# Refining an antibody against a CooT family protein

The target is a CooT family nickel-binding protein from a Thermoproteota archaeon.

Target sequence: MCEFTVILSEDGQEDKVAEDIVRTTYQNGELVLMDILGDRISVGGALITEVNVDSEVLRILRDEILRSFIKFLETYEKCKESGVYDDELKKAWEVVKSTGDSLIKELALGKNK

Starting antibody Fv: VH: EVQLVESGGGLVQPGGSLRLSCAASGFTLSDYAMSWVRQAPGKGLEWVATIYSPRGQTYYLDSVKGRFTISRDSSKNTLYLQMNSLRAEDTAVYYCAPLTQSPEDYWGQGTLVTVSS VL: DIQMTQSPSSLSASVGDRVTITCKASQNIGLRLAWYQQKPGKAPKTLIYLAKFPPTGVPSRFSGSGSGTDFTLTISSLQPEDFATYFCLQTYQRPLTFGQGTKVEIK

Co-folded model of the target and the binder:
């Protein structure tokens, strides 16, 4: 049985957030990590970037743009299922856009040298 | 709506026994690690015991090992704490909660245990 | 055992003030820290899990930060209903341990 050590990356920093993880799933827009005892940890705005079975390491990236994008996709799926447009969809997309624009602006201005 | 309701507290003499219950609704107890936490009057919070899922491994605060037993009954969606050989220092409000790093970390309202001659 | 030390033990502040409460772990616990609010006569309520995430319904004035050994709970603009005692909890290893608490009083 593979038991993963989970490394979280955010804002250029890495932290070990969990050990002995045997199951991962997305629940209510959050990444859920479950260990061999059945204990849970939830991470919002998370994307799995690497699963390495040989080293038993699982890497996740966390960013607010990912959280906003997941919110947009969830809203989009609801609209598709209902067949009804909801203004919340446009609002969710505007959050994604403004978050992305801010990230680009910071790099263009050189604030994070 | 999730609710956790503790019961079974009361007044008991030193050396006595009580069994606490934590009944869950809107929440499947057996899907989560569950803990008991106690708070002596006017004091801070103290972890007492945890039962893990699904295998039911149990862990205890050193001062209660051998005296307290945490268990659950999945068919009743209820967590238990059997307390034996009670001491005055066990006087506290007892809460049940998952104590997990997730949004599902709900707490009950607590049940008071008073151990007094 | 991991000891969790909160500072300050108590504080008084005015409505609208920015309040910070710190929690220091005796060893590296990564992000395995939660914050709780407890009002007199009530059960604790989860404010922050995994050092920085609020559950749904927690006001945006509450934020958590830190990793490793040093953690901070910030209330950006203190409100009258924030009069309470605040606790941190580490879940990195057993025994699970709470900080001793910080009582916040509003002038």
């Amino acid at each position: 049985m593979c038991e993963f050590t989970v490394i979280l990356s955010e804002d250029g920093q890495e932290d070990k957030v969990a050990e002995d993880i045997v199951r991962t799933t997305y629940q209510n827009g959050e990444l859920v990590l479950m260990d061999i005892l059945g204990d849970r940890i939830s991470v919002g705005g998370a994307l799995i970037t690497e699963v390495n079975v040989d080293s038993e390491v699982l890497r996740i990236l966390r960013d607010e743009i990912l959280r906003s994008f997941i919110k947009f996709l969830e809203t989009y799926e609801k609209c598709k299922e209902s067949g009804v447009y909801d203004d919340e969809l446009k609002k969710a997309w505007e959050v994604v856009k403004s978050t992305g624009d801010s990230l680009i602006k910071e790099l263009a201005l050189g604030k994070n040298k | 709506e999730v609710q956790l309701v503790e019961s079974g507290g009361g007044l008991v003499q030193p050396g006595g026994s009580l069994r606490l219950s934590c009944a869950a609704s809107g929440f499947t107890l057996s899907d989560y690690a569950m803990s008991w936490v106690r708070q002596a009057p006017g004091k801070g919070l103290e972890w007492v015991a945890t039962i893990y899922s699904p295998r039911g491994q149990t862990y205890y605060l050193d001062s209660v090992k051998g005296r307290f037993t945490i268990s659950r009954d999945s068919s009743k969606n209820t967590l238990y704490l059997q307390m034996n050989s009670l001491r005055a220092e066990d006087t506290a409000v007892y809460y049940c909660a998952p104590l997990t790093q997730s949004p599902e970390d709900y707490w009950g309202q607590g049940t008071l245990v008073t151990v007094s001659s | 055992d991991i000891q969790m030390t909160q500072s300050p033990s108590s504080l008084s502040a005015s409505v609208g003030d920015r309040v910070t409460i710190t929690c220091k772990a005796s060893q590296n616990i990564g992000l395995r820290l939660a914050w709780y609010q407890q009002k007199p006569g009530k059960a604790p309520k989860t404010l922050i899990y995994l050092a920085k995430f609020p559950p749904t319904g927690v006001p945006s004035r509450f934020s958590g930060s830190g990793s490793g050994t040093d953690f901070t709970l910030t209330i950006s603009s203190l409100q009258p209903e924030d009069f309470a005692t605040y606790f941190c909890l580490q879940t990195y290893q057993r025994p699970l341990t709470f900080g001793q608490g910080t009582k916040v009083e509003i002038k």

The site is built largely from β-strands. It combines acidic residues (E10, D15, E19, E30, D39), basic ones (K16, R40, R62) and hydrophobic ones (L8, V17, I41, V43), along with a loop carrying I36 and L37. Antibody residues take the prefix H: or L: and are numbered sequentially along each chain; unprefixed residues are the target's.

All structures and binding effects here are predicted from computer models, not measured. Each candidate is built from and compared with the template, the best design so far.

## The hydrophobic strands and the L37 loop

The first candidate combines H:R55→K, L:L31→P and L:L50→M. H:R55 grazes I36, L:L31 rests against D15 and V17, and L:L50 against I41. Predicted binding is about unchanged, so the template stays. Methionine keeps the I41 contact and proline keeps V17, while the D15 and I36 contacts lapse at no evident net cost.

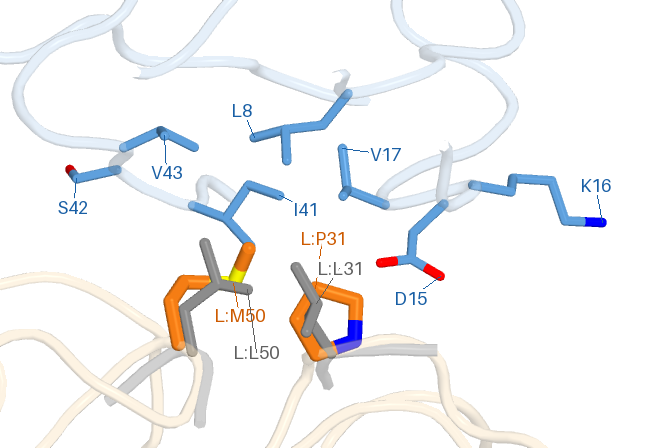
L:L50→M and L:L31→P near D15, V17 and I41, with old side chains gray, new ones orange and target residues blue. These views use one predicted model apiece and draw its polar contacts as dashes; some don't hold up in repeat predictions, and the text doesn't count them.

Next come H:S53→L, H:Q101→L and L:R32→V. H:S53 makes backbone hydrogen bonds with L37 and G38, H:Q101 makes one with S42, and both H:Q101 and L:R32 lean on I41. The interface is predicted to become far weaker. No reliable binding arrangement emerges, so blame cannot be assigned.

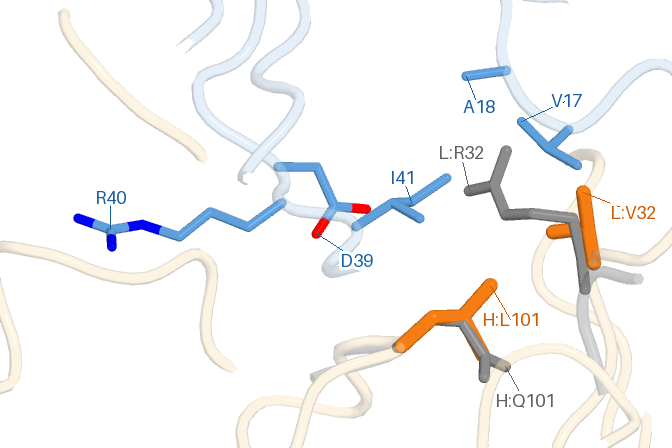
H:Q101→L and L:R32→V near D39, R40 and I41.

H:S53→R changes the same loop-bonding serine, while H:Y59→A removes a faint contact with L37. In the model, the antibody binds less tightly. The arginine meets G38 but sits near R23, where like charges probably repel. The alanine makes no stable contact, H:Q57 loses L37, and L:F53 loses V43.

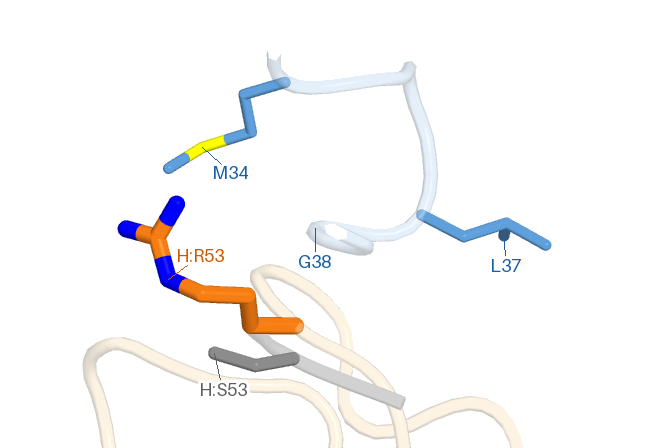
H:S53→R near L37 and G38.

Another candidate pairs H:S53→M with L:L31→N, replacing that serine and the leucine over D15 and V17. Its predicted affinity comes out far behind, with no dependable placement on the target. Leucine, arginine and methionine at H:53 all accompany losses, suggesting limited room, though none is tested alone.

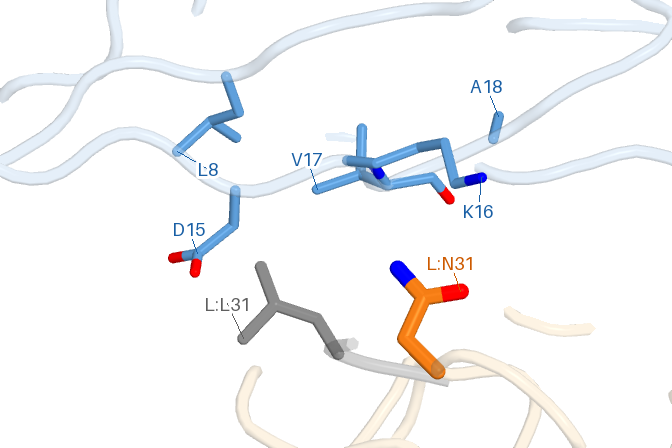
L:L31→N near D15 and V17.

## Around E10, D15, E30 and I41

L:Y49→R replaces a framework tyrosine that hydrogen-bonds to E30 and lies against S42, and L:K52→R replaces a lysine paired with E10. Predicted binding improves, and this candidate becomes the template. L:R49 forms a salt bridge with E30 and L:R52 with D15, so arginine's broad, charged tip plausibly suits these acids. The heavy chain's contacts also shift: H:Q101 trades I41 for D39, H:Y59 settles against L37, and H:S53 loses its backbone bonds.

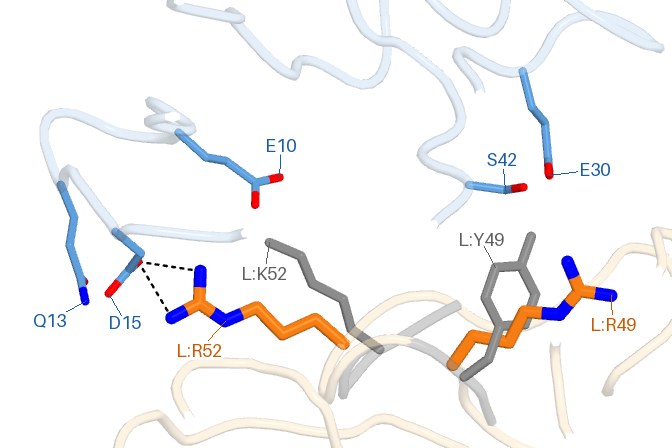
L:Y49→R and L:K52→R near E10, D15 and E30.

The next substitutions are H:R55→L, L:L50→F and L:Y92→F. In this template, H:R55 bonds to the I36 backbone, L:L50 touches V17 and I41, and L:Y92 brushes E19. The modelled interface becomes much weaker. H:L55 loses hold of the loop, L:F50 keeps I41 but exchanges V17 for S42, and L:F92 still only brushes E19. The lost bond or the bulkier ring at L:50 could be responsible.

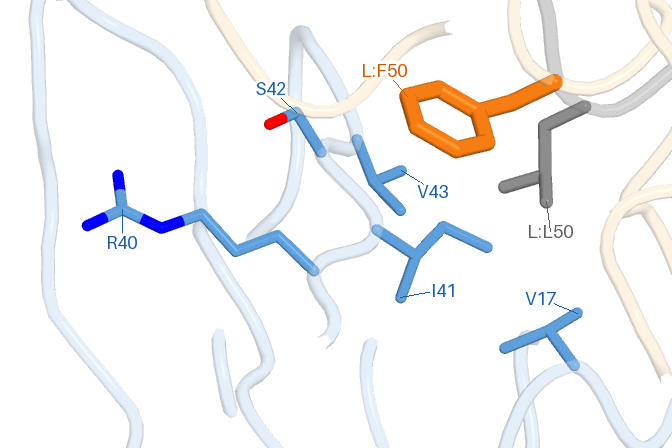
L:L50→F near V17, I41 and S42.

H:D31→F, L:R49→I and L:L50→G alter a slight R40 contact, the E30 salt bridge and the leucine over V17 and I41. The antibody is expected to bind far less tightly. The model finds no convincing complex; removing a charge pair and hydrophobic packing together may be too costly.

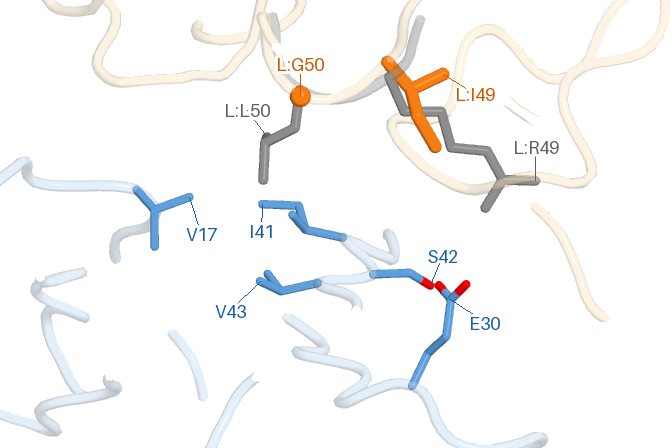
L:L50→G and L:R49→I near V17, E30 and I41.

## The stretch from I36 to I41 and its neighbors

H:Y32 lies against R40, H:Y59 against L37, and L:R32 pairs with D39 while touching I41. With H:Y32→L, H:Y59→F and L:R32→W, computed affinity falls far behind the template's. The placement is too uncertain to read, though tryptophan cannot supply arginine's charge to D39.

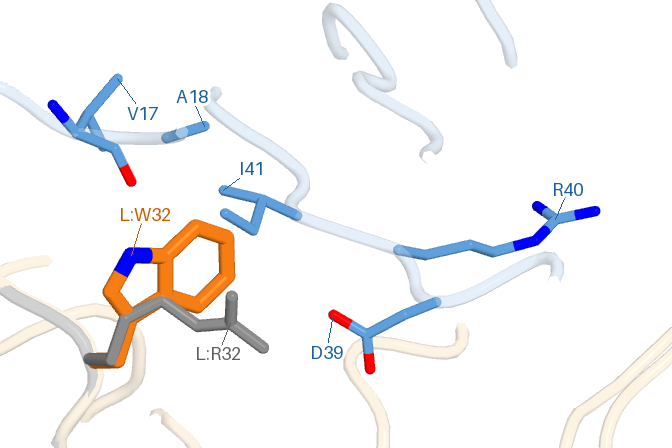
L:R32→W near D39 and I41, with the variant laid onto the earlier design's pose.

H:Y32→F and H:Y52→F strip the hydroxyls from tyrosines facing R40 and L37/D39, respectively, while L:R94→A shortens a residue that skims L37. Predicted binding is sharply reduced. No trustworthy complex results, and the contacts do not explain so large a loss.

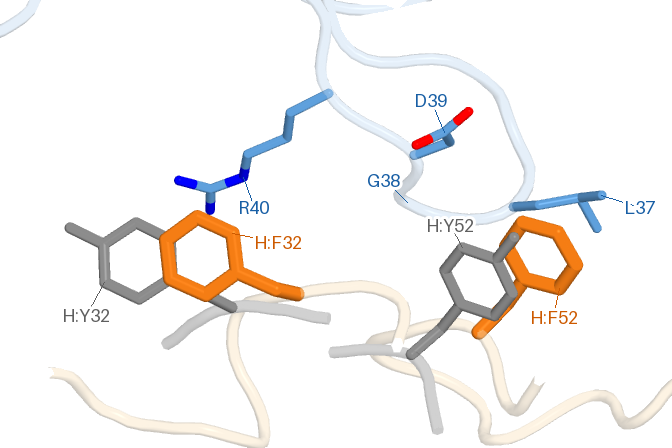
H:Y52→F and H:Y32→F near L37, D39 and R40.

H:D31→E, H:P54→V and L:G30→W act on marginal positions: H:D31 just reaches R40, H:P54 has no stable contact, and L:G30 grazes K16. The interface is predicted to strengthen, and all three enter the template. H:E31 bonds to R40 through its backbone. H:V54 nestles against I36, L37 and G38 and makes a backbone bond with L37, which proline, lacking an amide hydrogen, could not donate. L:W30 spreads over K16, A18 and E19. Each may contribute by engaging underused surface.

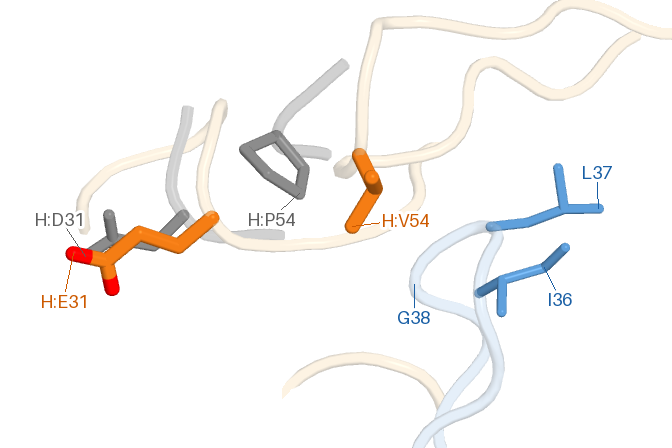
H:P54→V and H:D31→E, shown with I36, L37 and G38.

H:L29→F changes a residue with no steady target contact, and H:S53→T a serine now only skimming L37 and G38. The modelled antibody binds about as tightly, so neither is kept. H:F29 stays out of contact. H:T53 gains a backbone bond with L37 and H:T100 bonds to the R40 backbone, perhaps offset by H:V54 losing G38 and L:R32 losing its D39 salt bridge.

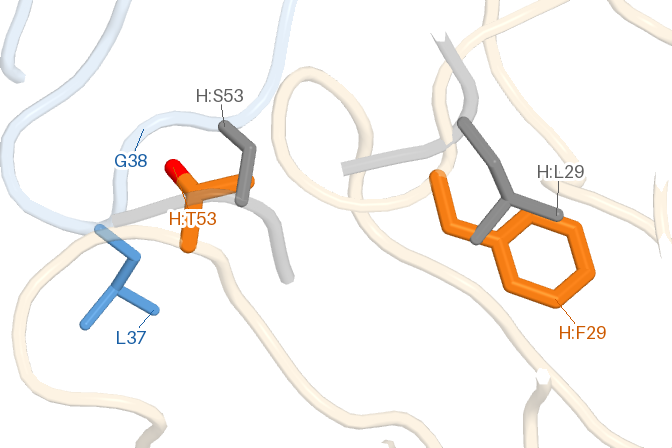
H:S53→T and H:L29→F, shown with L37 and G38.

## The light-chain footprint

L:W30→K, L:R49→N and L:F53→W replace the tryptophan over K16, A18 and E19, the partner of E30, and a ring against L8, V43 and R62. Predicted affinity comes out far behind. L:K30 makes no lasting contact, L:N49 merely brushes S42, and L:R52 loses the E10 salt bridge it has in the template. L:W53 gives up V43 but bonds to E10, and new bonds form with R67. These apparently cannot replace the lost packing and charge pairs.

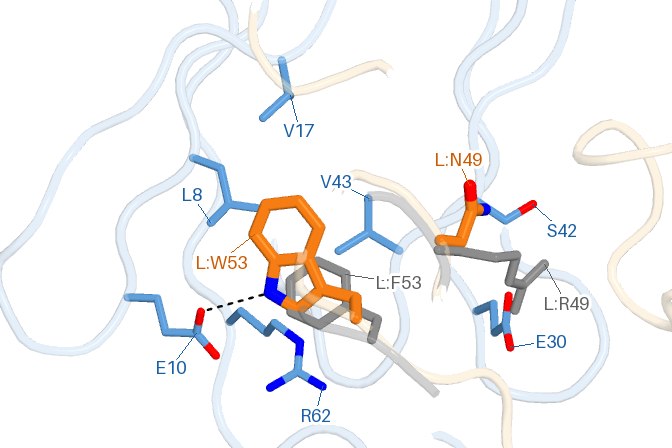
L:F53→W and L:R49→N near L8, E10, E30 and R62.

## D39 and the flanking strands

H:A33→K and L:Y92→K place lysines at positions with no stable target contact, alongside H:S53→T at the serine skimming L37 and G38. Predicted binding improves, and all three are carried forward. H:K33 forms a salt bridge with D39, H:T53 bonds to the L37 backbone, and L:K92 remains unengaged. H:T100 gains bonds to D39 and the R40 backbone, and L:L31 to the K16 backbone. Since the threonine brought no net gain in its earlier pairing, H:K33 is the likeliest contributor, though it is not isolated.

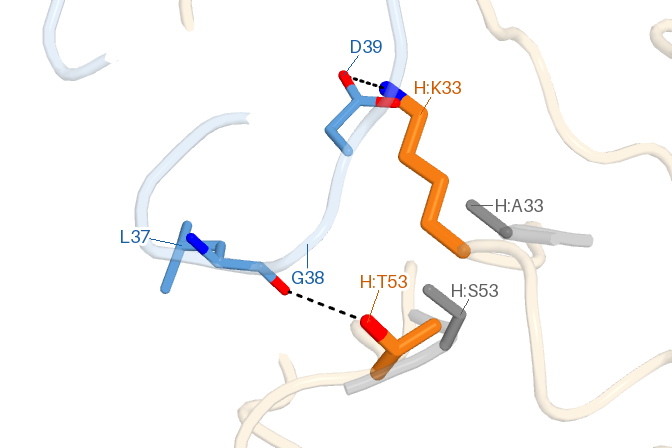
H:S53→T and H:A33→K near L37, G38 and D39.

H:Y52→F changes the ring against L37 and D39, and H:T100→Y the threonine bonded to D39 and R40. The computed interface becomes weaker. H:F52 keeps both contacts. H:Y100 still bonds to D39 and reaches I41, but loses the R40 backbone bond, while H:Q101 leaves I41 and S42 for R40. The large ring probably displaces its neighbor.

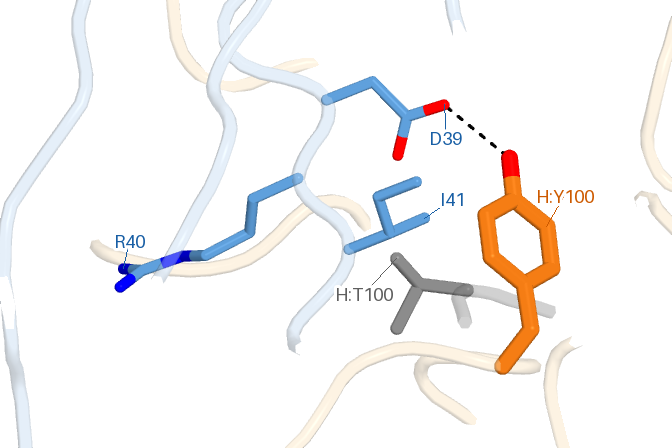
H:T100→Y near D39, R40 and I41.

H:K33→F, H:Q101→A and L:R32→Y change the D39 salt bridge partner, the glutamine at I41 and S42, and an arginine now touching I41 and bonding to the V17 backbone. The antibody is predicted to bind far less tightly. No credible complex forms, possibly because several central contacts are disturbed at once.

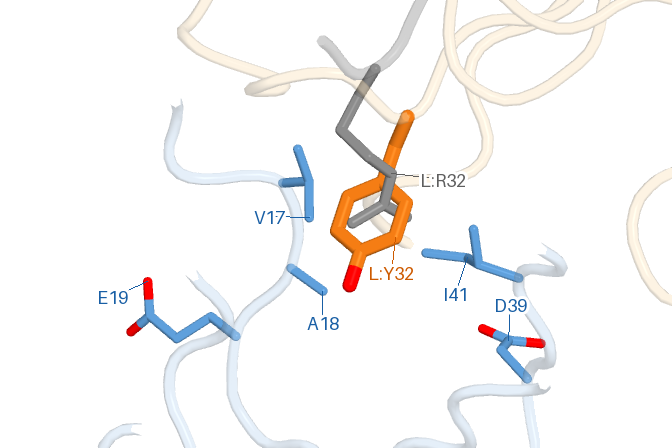
L:R32→Y near V17, D39 and I41.

H:Y32→E and H:Y52→L replace the rings against R40 and L37/D39. Modelled affinity comes out behind. Despite its opposite charge, glutamate hardly reaches R40, and leucine retains only L37. H:E31 loses its R40 bond, H:Q57 leaves L37, and H:T53 trades a backbone bond with L37 for a bond to G38. Broad rings seem to support this region better.

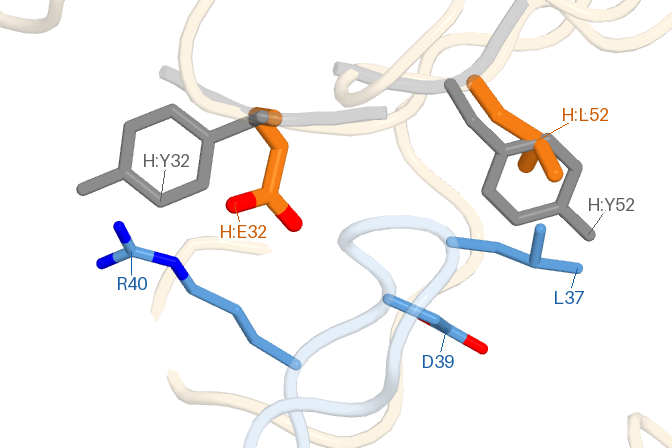
H:Y52→L and H:Y32→E near L37, D39 and R40.

H:Y59→R and H:S102→G alter residues that graze L37 and R40/S42, respectively, while L:R49→S replaces the partner of E30. Predicted binding is about unchanged, and the template stands. H:R59 and L:S49 make no stable contact, H:G102 skims S42, and H:T100 loses its D39 bond. The E30 salt bridge thus looks dispensable here, unless the other substitutions compensate.

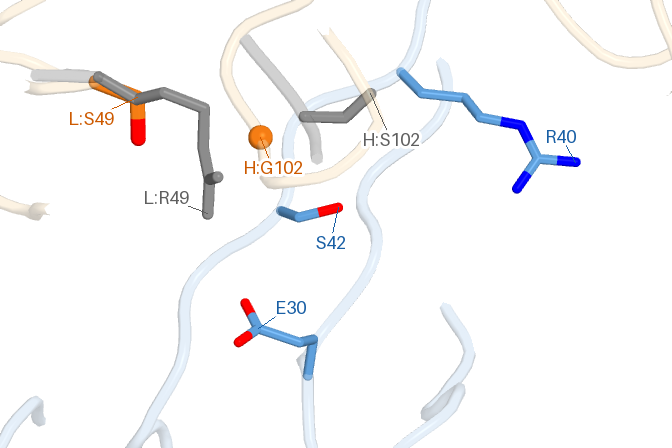
L:R49→S and H:S102→G near E30, R40 and S42.

H:Y59→M, L:R32→Y and L:L50→I change the faint L37 contact, the arginine at V17 and I41, and the leucine against I41. The interface is expected to become weaker. H:M59 is unengaged, L:I50 keeps I41, and L:Y32 touches A18 and I41 and bonds to the E19 backbone. L:K92 pairs with E19. However, H:Y52 loses D39, H:Q57 loses L37, and H:T53 loses a backbone bond with L37, suggesting that light-chain gains come at the heavy chain's expense.

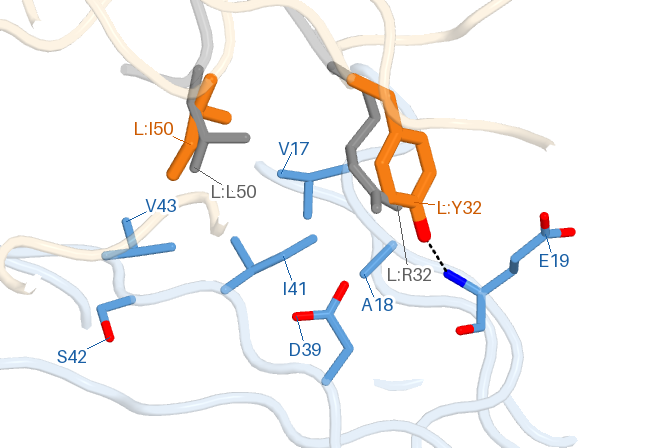
L:R32→Y and L:L50→I near V17, A18, E19 and I41.

## What this target wants

The best design carries H:D31→E, H:A33→K, H:S53→T, H:P54→V, L:G30→W, L:Y49→R, L:K52→R and L:Y92→K. It is predicted to bind far better than the start, with a confidently modelled interface.

Final antibody Fv: VH: EVQLVESGGGLVQPGGSLRLSCAASGFTLSEYKMSWVRQAPGKGLEWVATIYTVRGQTYYLDSVKGRFTISRDSSKNTLYLQMNSLRAEDTAVYYCAPLTQSPEDYWGQGTLVTVSS VL: DIQMTQSPSSLSASVGDRVTITCKASQNIWLRLAWYQQKPGKAPKTLIRLARFPPTGVPSRFSGSGSGTDFTLTISSLQPEDFATYFCLQTKQRPLTFGQGTKVEIK

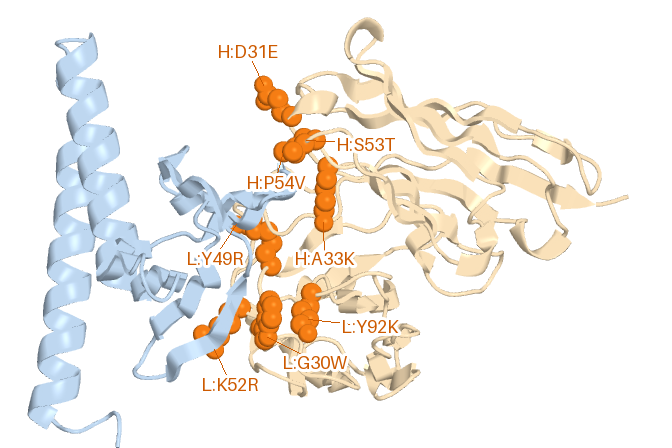
The final complex, with the target pale blue, the antibody pale orange and side chains that differ from the start as orange spheres.

The predictions favor positive charges facing the acids: H:K33 at D39, L:R52 at E10 and D15, and, less critically, L:R49 at E30. They favor aromatic rings at H:32 against R40, H:52 against L37 and D39, L:30 across K16 to E19, and L:53 against L8 and R62. A medium-sized hydrophobic side chain at L:50 suits I41.

Backbone hydrogen bonds also carry the modelled interface, with compact H:T53 and H:V54 at L37, H:T100 at R40, H:Q101 at S42, L:L31 at K16 and L:R32 at V17. The predictions discourage bulk at H:53 and H:100, loss of the rings at H:32 and H:52, and replacement of L:R32 or H:Q101. Because substitutions come in groups, these preferences remain inferences.